Interviewer: What is the target?

Designer: DinB from Bacillales, or possibly one domain of it. The site is a helical face bordered by loops and strands.

Interviewer: Here is the target: MQRLFRYNWQVREEWFETLAGLPQEGLLKERTGGVRTILYTMYHIVDTEYSWLAALQGKPEPPEEYGRYDTLAKVRELSAAYRPSLISFLDSWTPEQDSRIFESERGGRTHRFSHGEVLHHAAAHEIHHIGQLSVWARELDLAPVNANLISRGLT

And the starting minibinder, 86 residues long: HHSPAELAAAQRHLVALYAFLRLEESLFYDQLDVLEALQEAYRERGIDPGLVREAEREVRRRKREFDAAEREYQAQKRRVRALRAQ

Folding the sequences together gives this model.
């Protein structure tokens, strides 16, 4: 799983670079699919990854809410700010954690997930949203990021 | 009046509720995409309008769950704030 997160982070950084010249209007345009805008999609990717892994760690604070991260540059800064904590957590990961249970109450119901399931969800969630960015980039005449994992030196 | 363990537990619960809120948001938008695709198919190909009505009901259900997750998150935020103030 650590390799898949490193793949996601490489691809995400390349998307930050590809999208950096897009005017704010283009970042905020409502499009078909996903969470509707490029900007919110990038924020949602970063926010969802951190929020789930923070929950597994029992962190005392939730992620900061979207309103402060209303530009692509701020979302990129947030992504970078979260990275050392995520690396540290993933470096400490052991195979035994895959079956460890995360349990929490919501709406009077107990929800139970394995830690492995949550880790896979966080990685897979980003990959799905990245696929949507490739479609939107083509609509904007931008060259999509090459998302092949095999050639990225992530052995 | 409150133990450090009680505050810590409430904080961990708040973090979990935030993650659930983002999940409910994704599920709502996924269902909205289903509805939009079926509305287009109805307009273009005359598919069974019952499929569109079913998708509309699911979007409303997902919206209710998303709104509930927001209310639960905000309520827990207030609870944590109150525990810190004591």
């Amino acid at each position: 799983m650590q390799r898949l997160f490193r793949y996601n982070w490489q691809v995400r950084e390349e998307w930050f670079e590809t999208l950096a010249g897009l005017p704010q209007e283009g970042l905020l345009k409502e499009r078909t699919g996903g969470v509707r805008t490029i900007l919110y999609t990038m924020y949602h990717i970063v926010d969802t990854e951190y929020s789930w892994l923070a929950a597994l760690q029992g962190k005392p604070e939730p992620p900061e809410e979207y309103g402060r991260y209303d530009t692509l540059a701020k979302v990129r800064e947030l992504s970078a700010a979260y990275r050392p904590s995520l690396i540290s957590f993933l470096d400490s990961w052991t195979p035994e954690q895959d079956s460890r249970i995360f349990e929490s109450e919501r709406g009077g119901r107990t929800h139970r997930f394995s830690h492995g399931e949550v880790l896979h969800h966080a990685a897979a969630h980003e990959i799905h949203h990245i696929g949507q960015l490739s479609v939107w980039a083509r609509e904007l005449d931008l060259a999509p990021v090459n998302a092949n994992l095999i050639s990225r030196g992530l052995t | 009046h409150h133990s450090p363990a009680e505050l810590a537990a409430a904080q961990r619960h708040l973090v979990a509720l935030y993650a659930f809120l983002r999940l409910e948001e994704s599920l709502f938008y996924d269902q909205l995409d289903v509805l939009e695709a079926l509305q287009e198919a109805y307009r273009e190909r005359g598919i069974d309008p019952g499929l569109v009505r079913e998708a509309e009901r699911e979007v409303r259900r997902r919206k209710r769950e998303f709104d509930a997750a927001e209310r639960e998150y905000q309520a827990q935020k207030r609870r944590v704030r109150a525990l810190r103030a004591q």

How do they meet?

Designer: The binder's first helix lies along the site, and its second adds mostly charged contacts. Every structure and outcome here is a prediction, plausible but unmeasured. Each mutant is compared with the parent, the best design so far.

Interviewer: What does Arg12 to Gly do, early in the first helix?

Designer: It brings a large predicted loss. Arginine rests against the target's Gly58, while glycine makes no lasting contact and may also loosen the helix.

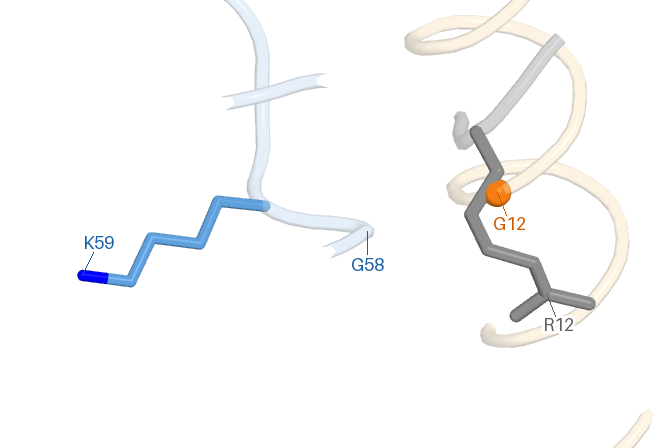
Arg12 to Gly near target Gly58 and Lys59, with the old side chain gray, the new orange and target residues blue. Dashes in these pictures mark polar contacts in a single prediction; the text counts only contacts that most of the models share.

Interviewer: And neighboring Gln11 to Tyr?

Designer: It ranks worse. Tyrosine keeps the contact with target Pro60 and adds Glu61, but the binder's Tyr18 leaves target Pro62. The ring may sit awkwardly against this loop.

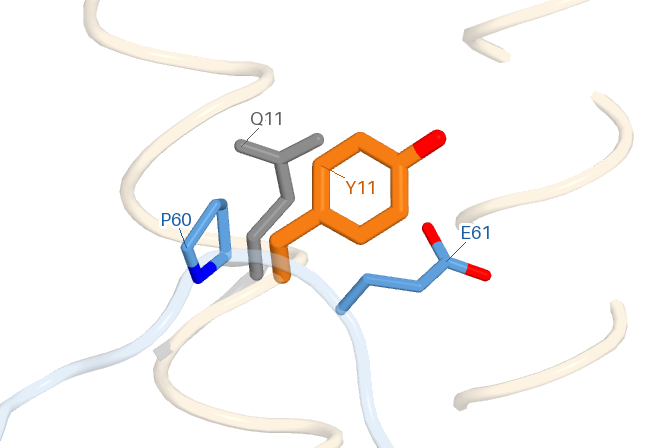
Gln11 to Tyr beside target Pro60 and Glu61.

Interviewer: Ala19 to Phe, further along?

Designer: Computed binding goes down. Alanine fits against target Ser51 and Trp52. Phenylalanine keeps Trp52 and reaches Phe113, Val118 and His121, but the binder shifts and loses contacts with the target's Gly58 to Pro62 loop. The ring is probably too bulky.

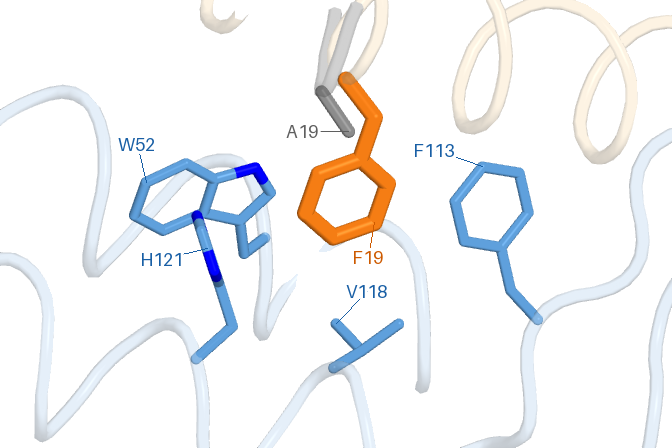
Ala19 to Phe by target Trp52, Phe113, Val118 and His121, with the old binder laid onto the new pose.

Interviewer: Glu25 to Leu, with Ala69 to Pro in the second helix?

Designer: That underperforms badly in silico, with no reliable placement of the binder. Leucine cannot make glutamate's hydrogen bond to target Tyr40, and proline may break the helix near target Arg106. Either could be responsible.

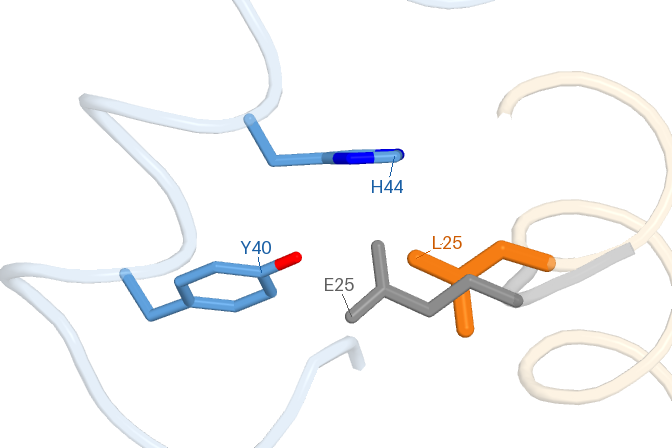
Glu25 to Leu near target Tyr40 and His44.

Interviewer: Phe20 to Met, plus Ala68 to Glu in the second helix?

Designer: A predicted gain, so this becomes the parent. Methionine keeps target Arg106 and His111 but gives up Trp52, Ser104 and Phe113. Glu68 only grazes target Arg106 and Gly107, while the binder's Ala69 settles against Arg106. Flexibility or added negative charge could help, but the mutations aren't separated.

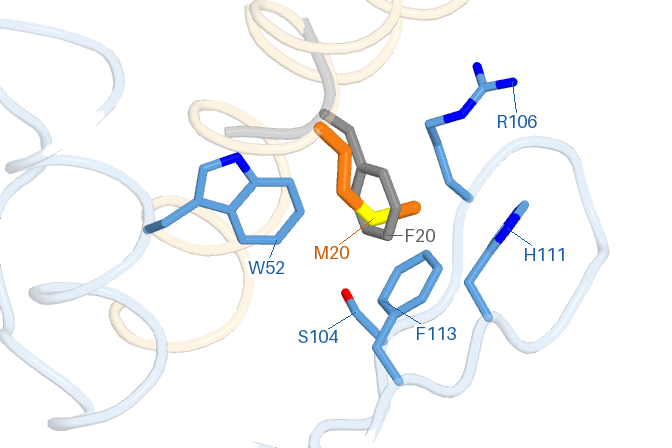
Phe20 to Met among target Trp52, Ser104, Arg106, His111 and Phe113.

Interviewer: Then Met20 to Leu, with Leu51 to Arg?

Designer: The pair is predicted to be tolerated, without a gain, so the parent stays. Leu20 touches target Arg106 and His111 just as methionine does. Binder position 51, in the second helix, has no steady contact either way.

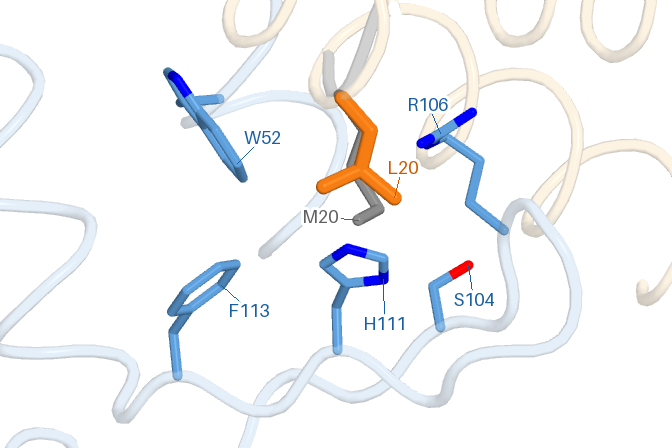
Met20 to Leu among target Trp52, Ser104, Arg106, His111 and Phe113.

Interviewer: Lys77 to Ala and Arg84 to Ser, late in that helix?

Designer: The mutant ranks worse. Their salt bridges to target Glu65 and Glu61, respectively, disappear, as does the binder's Tyr73 hydrogen bond to target Glu65. This acidic loop seems to favor positive partners.

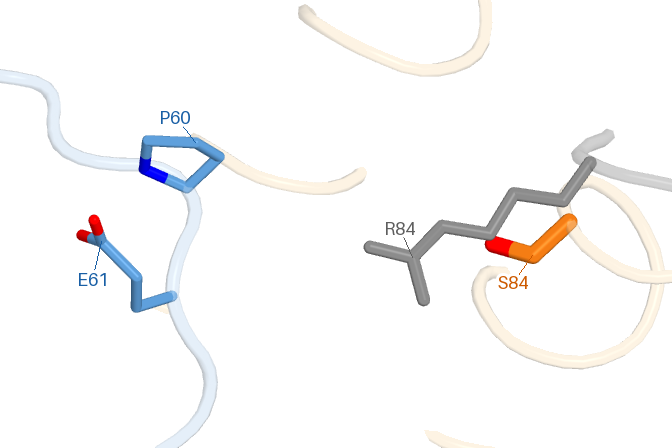
Arg84 to Ser near target Pro60 and Glu61.

Interviewer: What about Glu24 to Phe with Arg84 to Gln?

Designer: It is predicted to be damaging. Phenylalanine still touches target Arg106 but cannot form glutamate's salt bridge, and the binder's own Glu65 loses its bridge there too. Gln84 lets go of target Glu61, so either mutation may contribute.

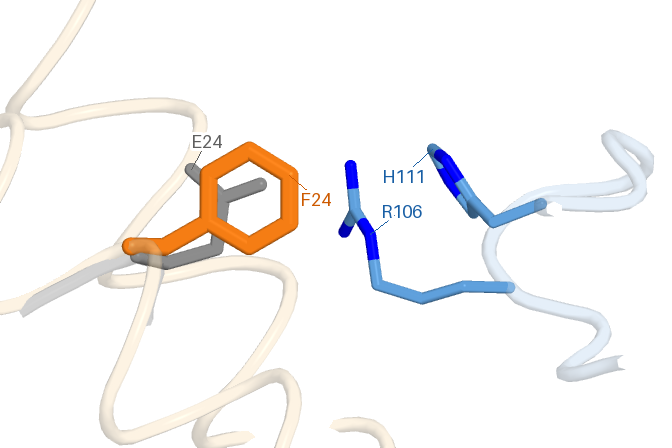
Glu24 to Phe beside target Arg106 and His111.

Interviewer: Ser26 to Arg, in the first helix?

Designer: Computed binding falls sharply. Serine hydrogen-bonds to target His44, whereas arginine finds no stable partner and the binder moves. A long, positive side chain appears ill-suited here.

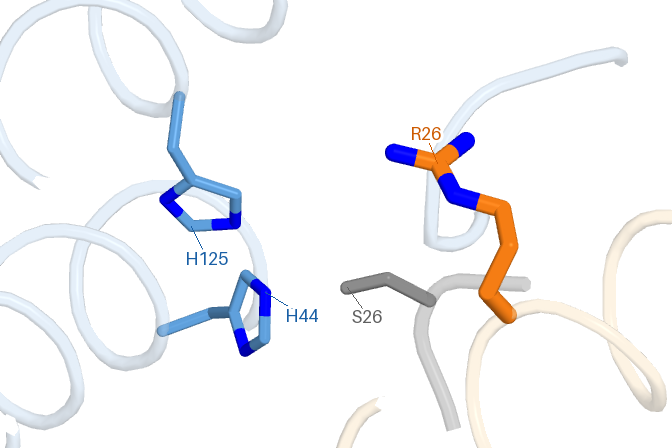
Ser26 to Arg near target His44 and His125.

Interviewer: And Leu23 to Val, a turn earlier?

Designer: A large predicted loss. Leucine lies against target Trp52. Valine loses that contact, and the binder slips from target Gly58, Pro60 and Glu105. It is probably too short, and it favors helices less.

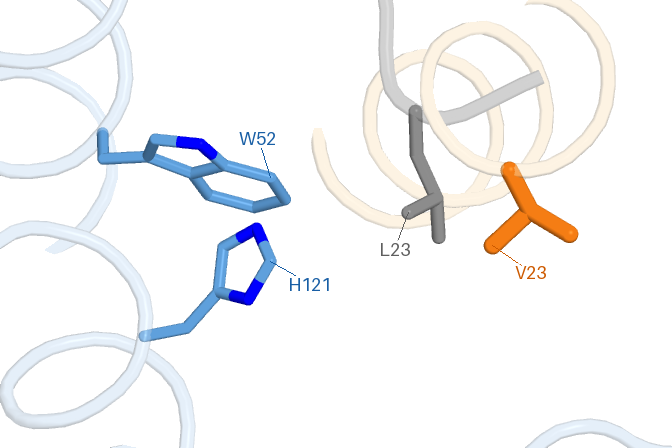
Leu23 to Val near target Trp52 and His121.

Interviewer: How about Ser26 to Asp?

Designer: It outperforms the parent in silico and replaces it. Aspartate keeps the hydrogen bond to target His44 and adds bonds to His125 and His129. A short carboxylate seems well matched to this histidine cluster, unlike arginine.

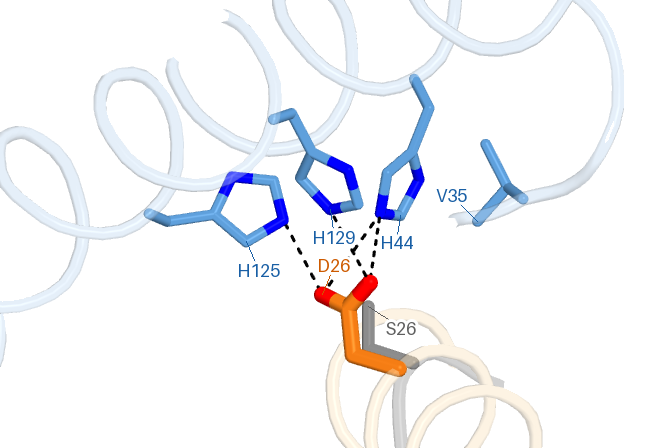
Ser26 to Asp among target Val35, His44, His125 and His129.

Interviewer: Arg22 to Met together with Arg84 to Met?

Designer: That ranks worse. Met22 trades a hydrogen bond to target Tyr40 for packing against Thr48 and Trp52, and Met84 cannot bridge to target Glu61. The new packing apparently doesn't repay the combined polar losses.

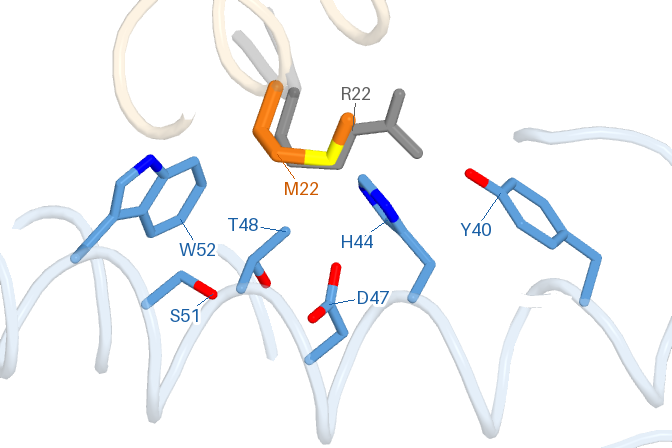
Arg22 to Met near target Tyr40, His44, Thr48 and Trp52.

Interviewer: Ala19 to Glu?

Designer: Computed binding drops. Glutamate keeps target Ser51 and Trp52 and even hydrogen-bonds to Ser51, but the binder's Val15 leaves target Ala54 and Pro62. Crowding or burying a charge may outweigh the bond.

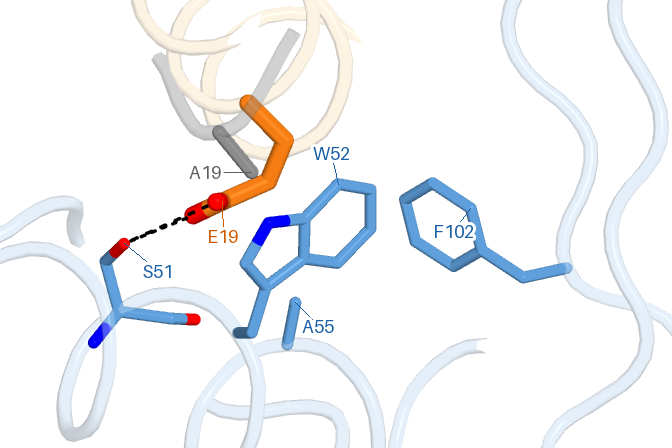
Ala19 to Glu by target Ser51, Trp52, Ala55 and Phe102.

Interviewer: Ala19 to Pro, paired with Leu27 to Ala?

Designer: The ranking is essentially unchanged, and the parent stays. Proline retains target Ser51 and Trp52, though nearby contacts rearrange. Its compactness may offset its usual cost to a helix. Binder position 27 makes no steady contact before or after.

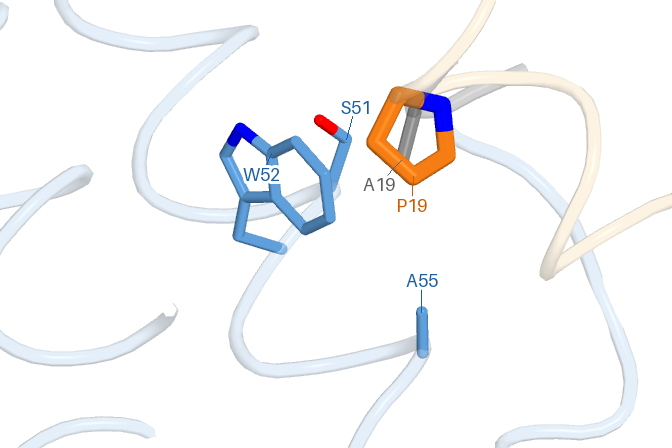
Ala19 to Pro by target Ser51, Trp52 and Ala55.

Interviewer: Ala16 to Arg with Arg22 to Ala?

Designer: The pair underperforms in silico. Arg16 touches target Phe102 as alanine does, while Ala22 swaps the bond to target Tyr40 for contact with Trp52. The binder's His13 also loses its bond to target Glu105's backbone. Both mutants lacking Arg22 suggest it matters, but neither isolates it.

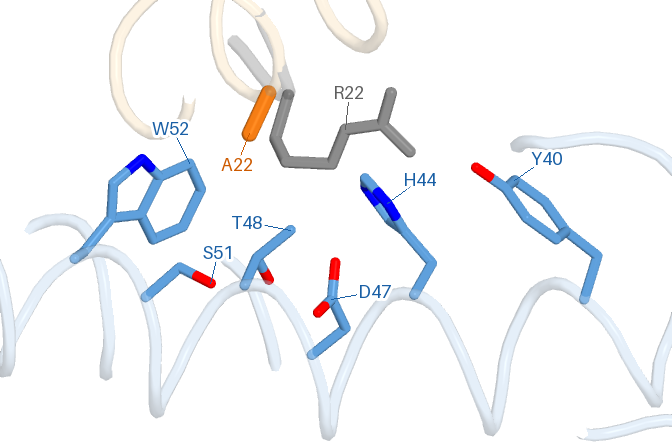
Arg22 to Ala near target Tyr40, His44, Thr48 and Trp52.

Interviewer: Tyr29 to Phe, later in the first helix?

Designer: It is predicted to be neutral and isn't carried forward. Either ring lies against target Val35 and Arg36, so the hydroxyl looks dispensable.

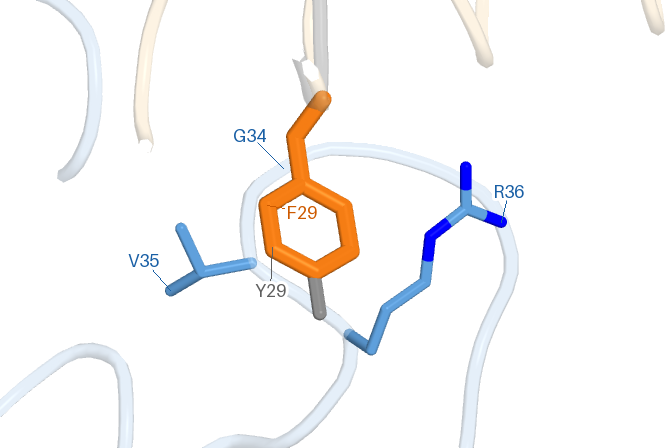
Tyr29 to Phe beside target Gly34, Val35 and Arg36.

Interviewer: Leu17 to Phe with Ala19 to Met?

Designer: A predicted loss. Leu17 rests on target Arg106, which phenylalanine only brushes. Met19 keeps target Trp52 and trades Ser51 for Ala55, Phe102 and Phe113, while the binder's Met20 leaves Arg106. Crowding at position 19 would fit its other variants, though Phe17 may share the blame.

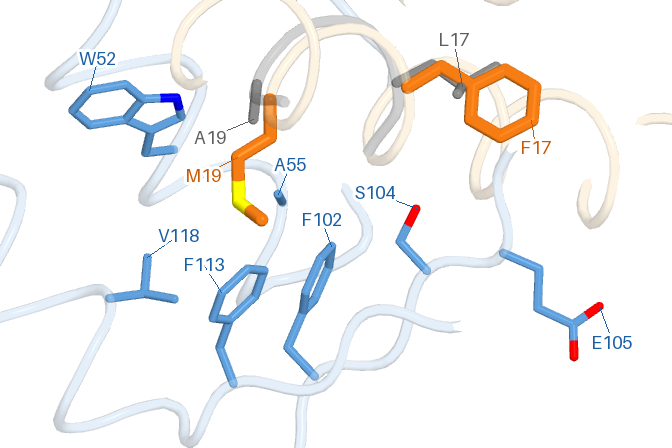
Ala19 to Met and Leu17 to Phe near target Trp52, Ala55, Phe102, Ser104, Glu105 and Phe113.

Interviewer: Which design comes out best overall?

Designer: The one carrying Phe20 to Met, Ala68 to Glu and Ser26 to Asp. It ranks far better than the start, with a confidently predicted interface.

Its sequence is: HHSPAELAAAQRHLVALYAMLRLEEDLFYDQLDVLEALQEAYRERGIDPGLVREAEREVRRRKREFDEAEREYQAQKRRVRALRAQ

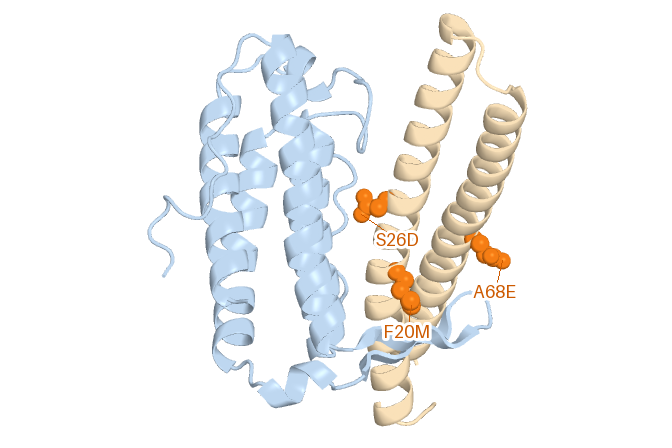
The final complex, with the target pale blue, the binder pale orange and the changed side chains as orange spheres.

Interviewer: So what does this target want from a binder?

Designer: The predictions favor a first helix with Asp26 facing the target's histidines, Leu23 against target Trp52 and a compact residue at 19. Binder position 20 accepts methionine or leucine, and 29 either tyrosine or phenylalanine. Gln11 and Arg12 are best kept along the target loop where the binder's Val15 and Tyr18 also sit.

On paired evidence, they also favor acidic side chains such as the binder's Glu24 around target Arg106, the binder's Lys77 and Arg84 opposite target Glu65 and Glu61, and its Arg22 and Glu25 bonding to target Tyr40. They disfavor glycine at 12, bulk at 19, valine at 23, arginine at 26, and trading polar partners for hydrophobic contact.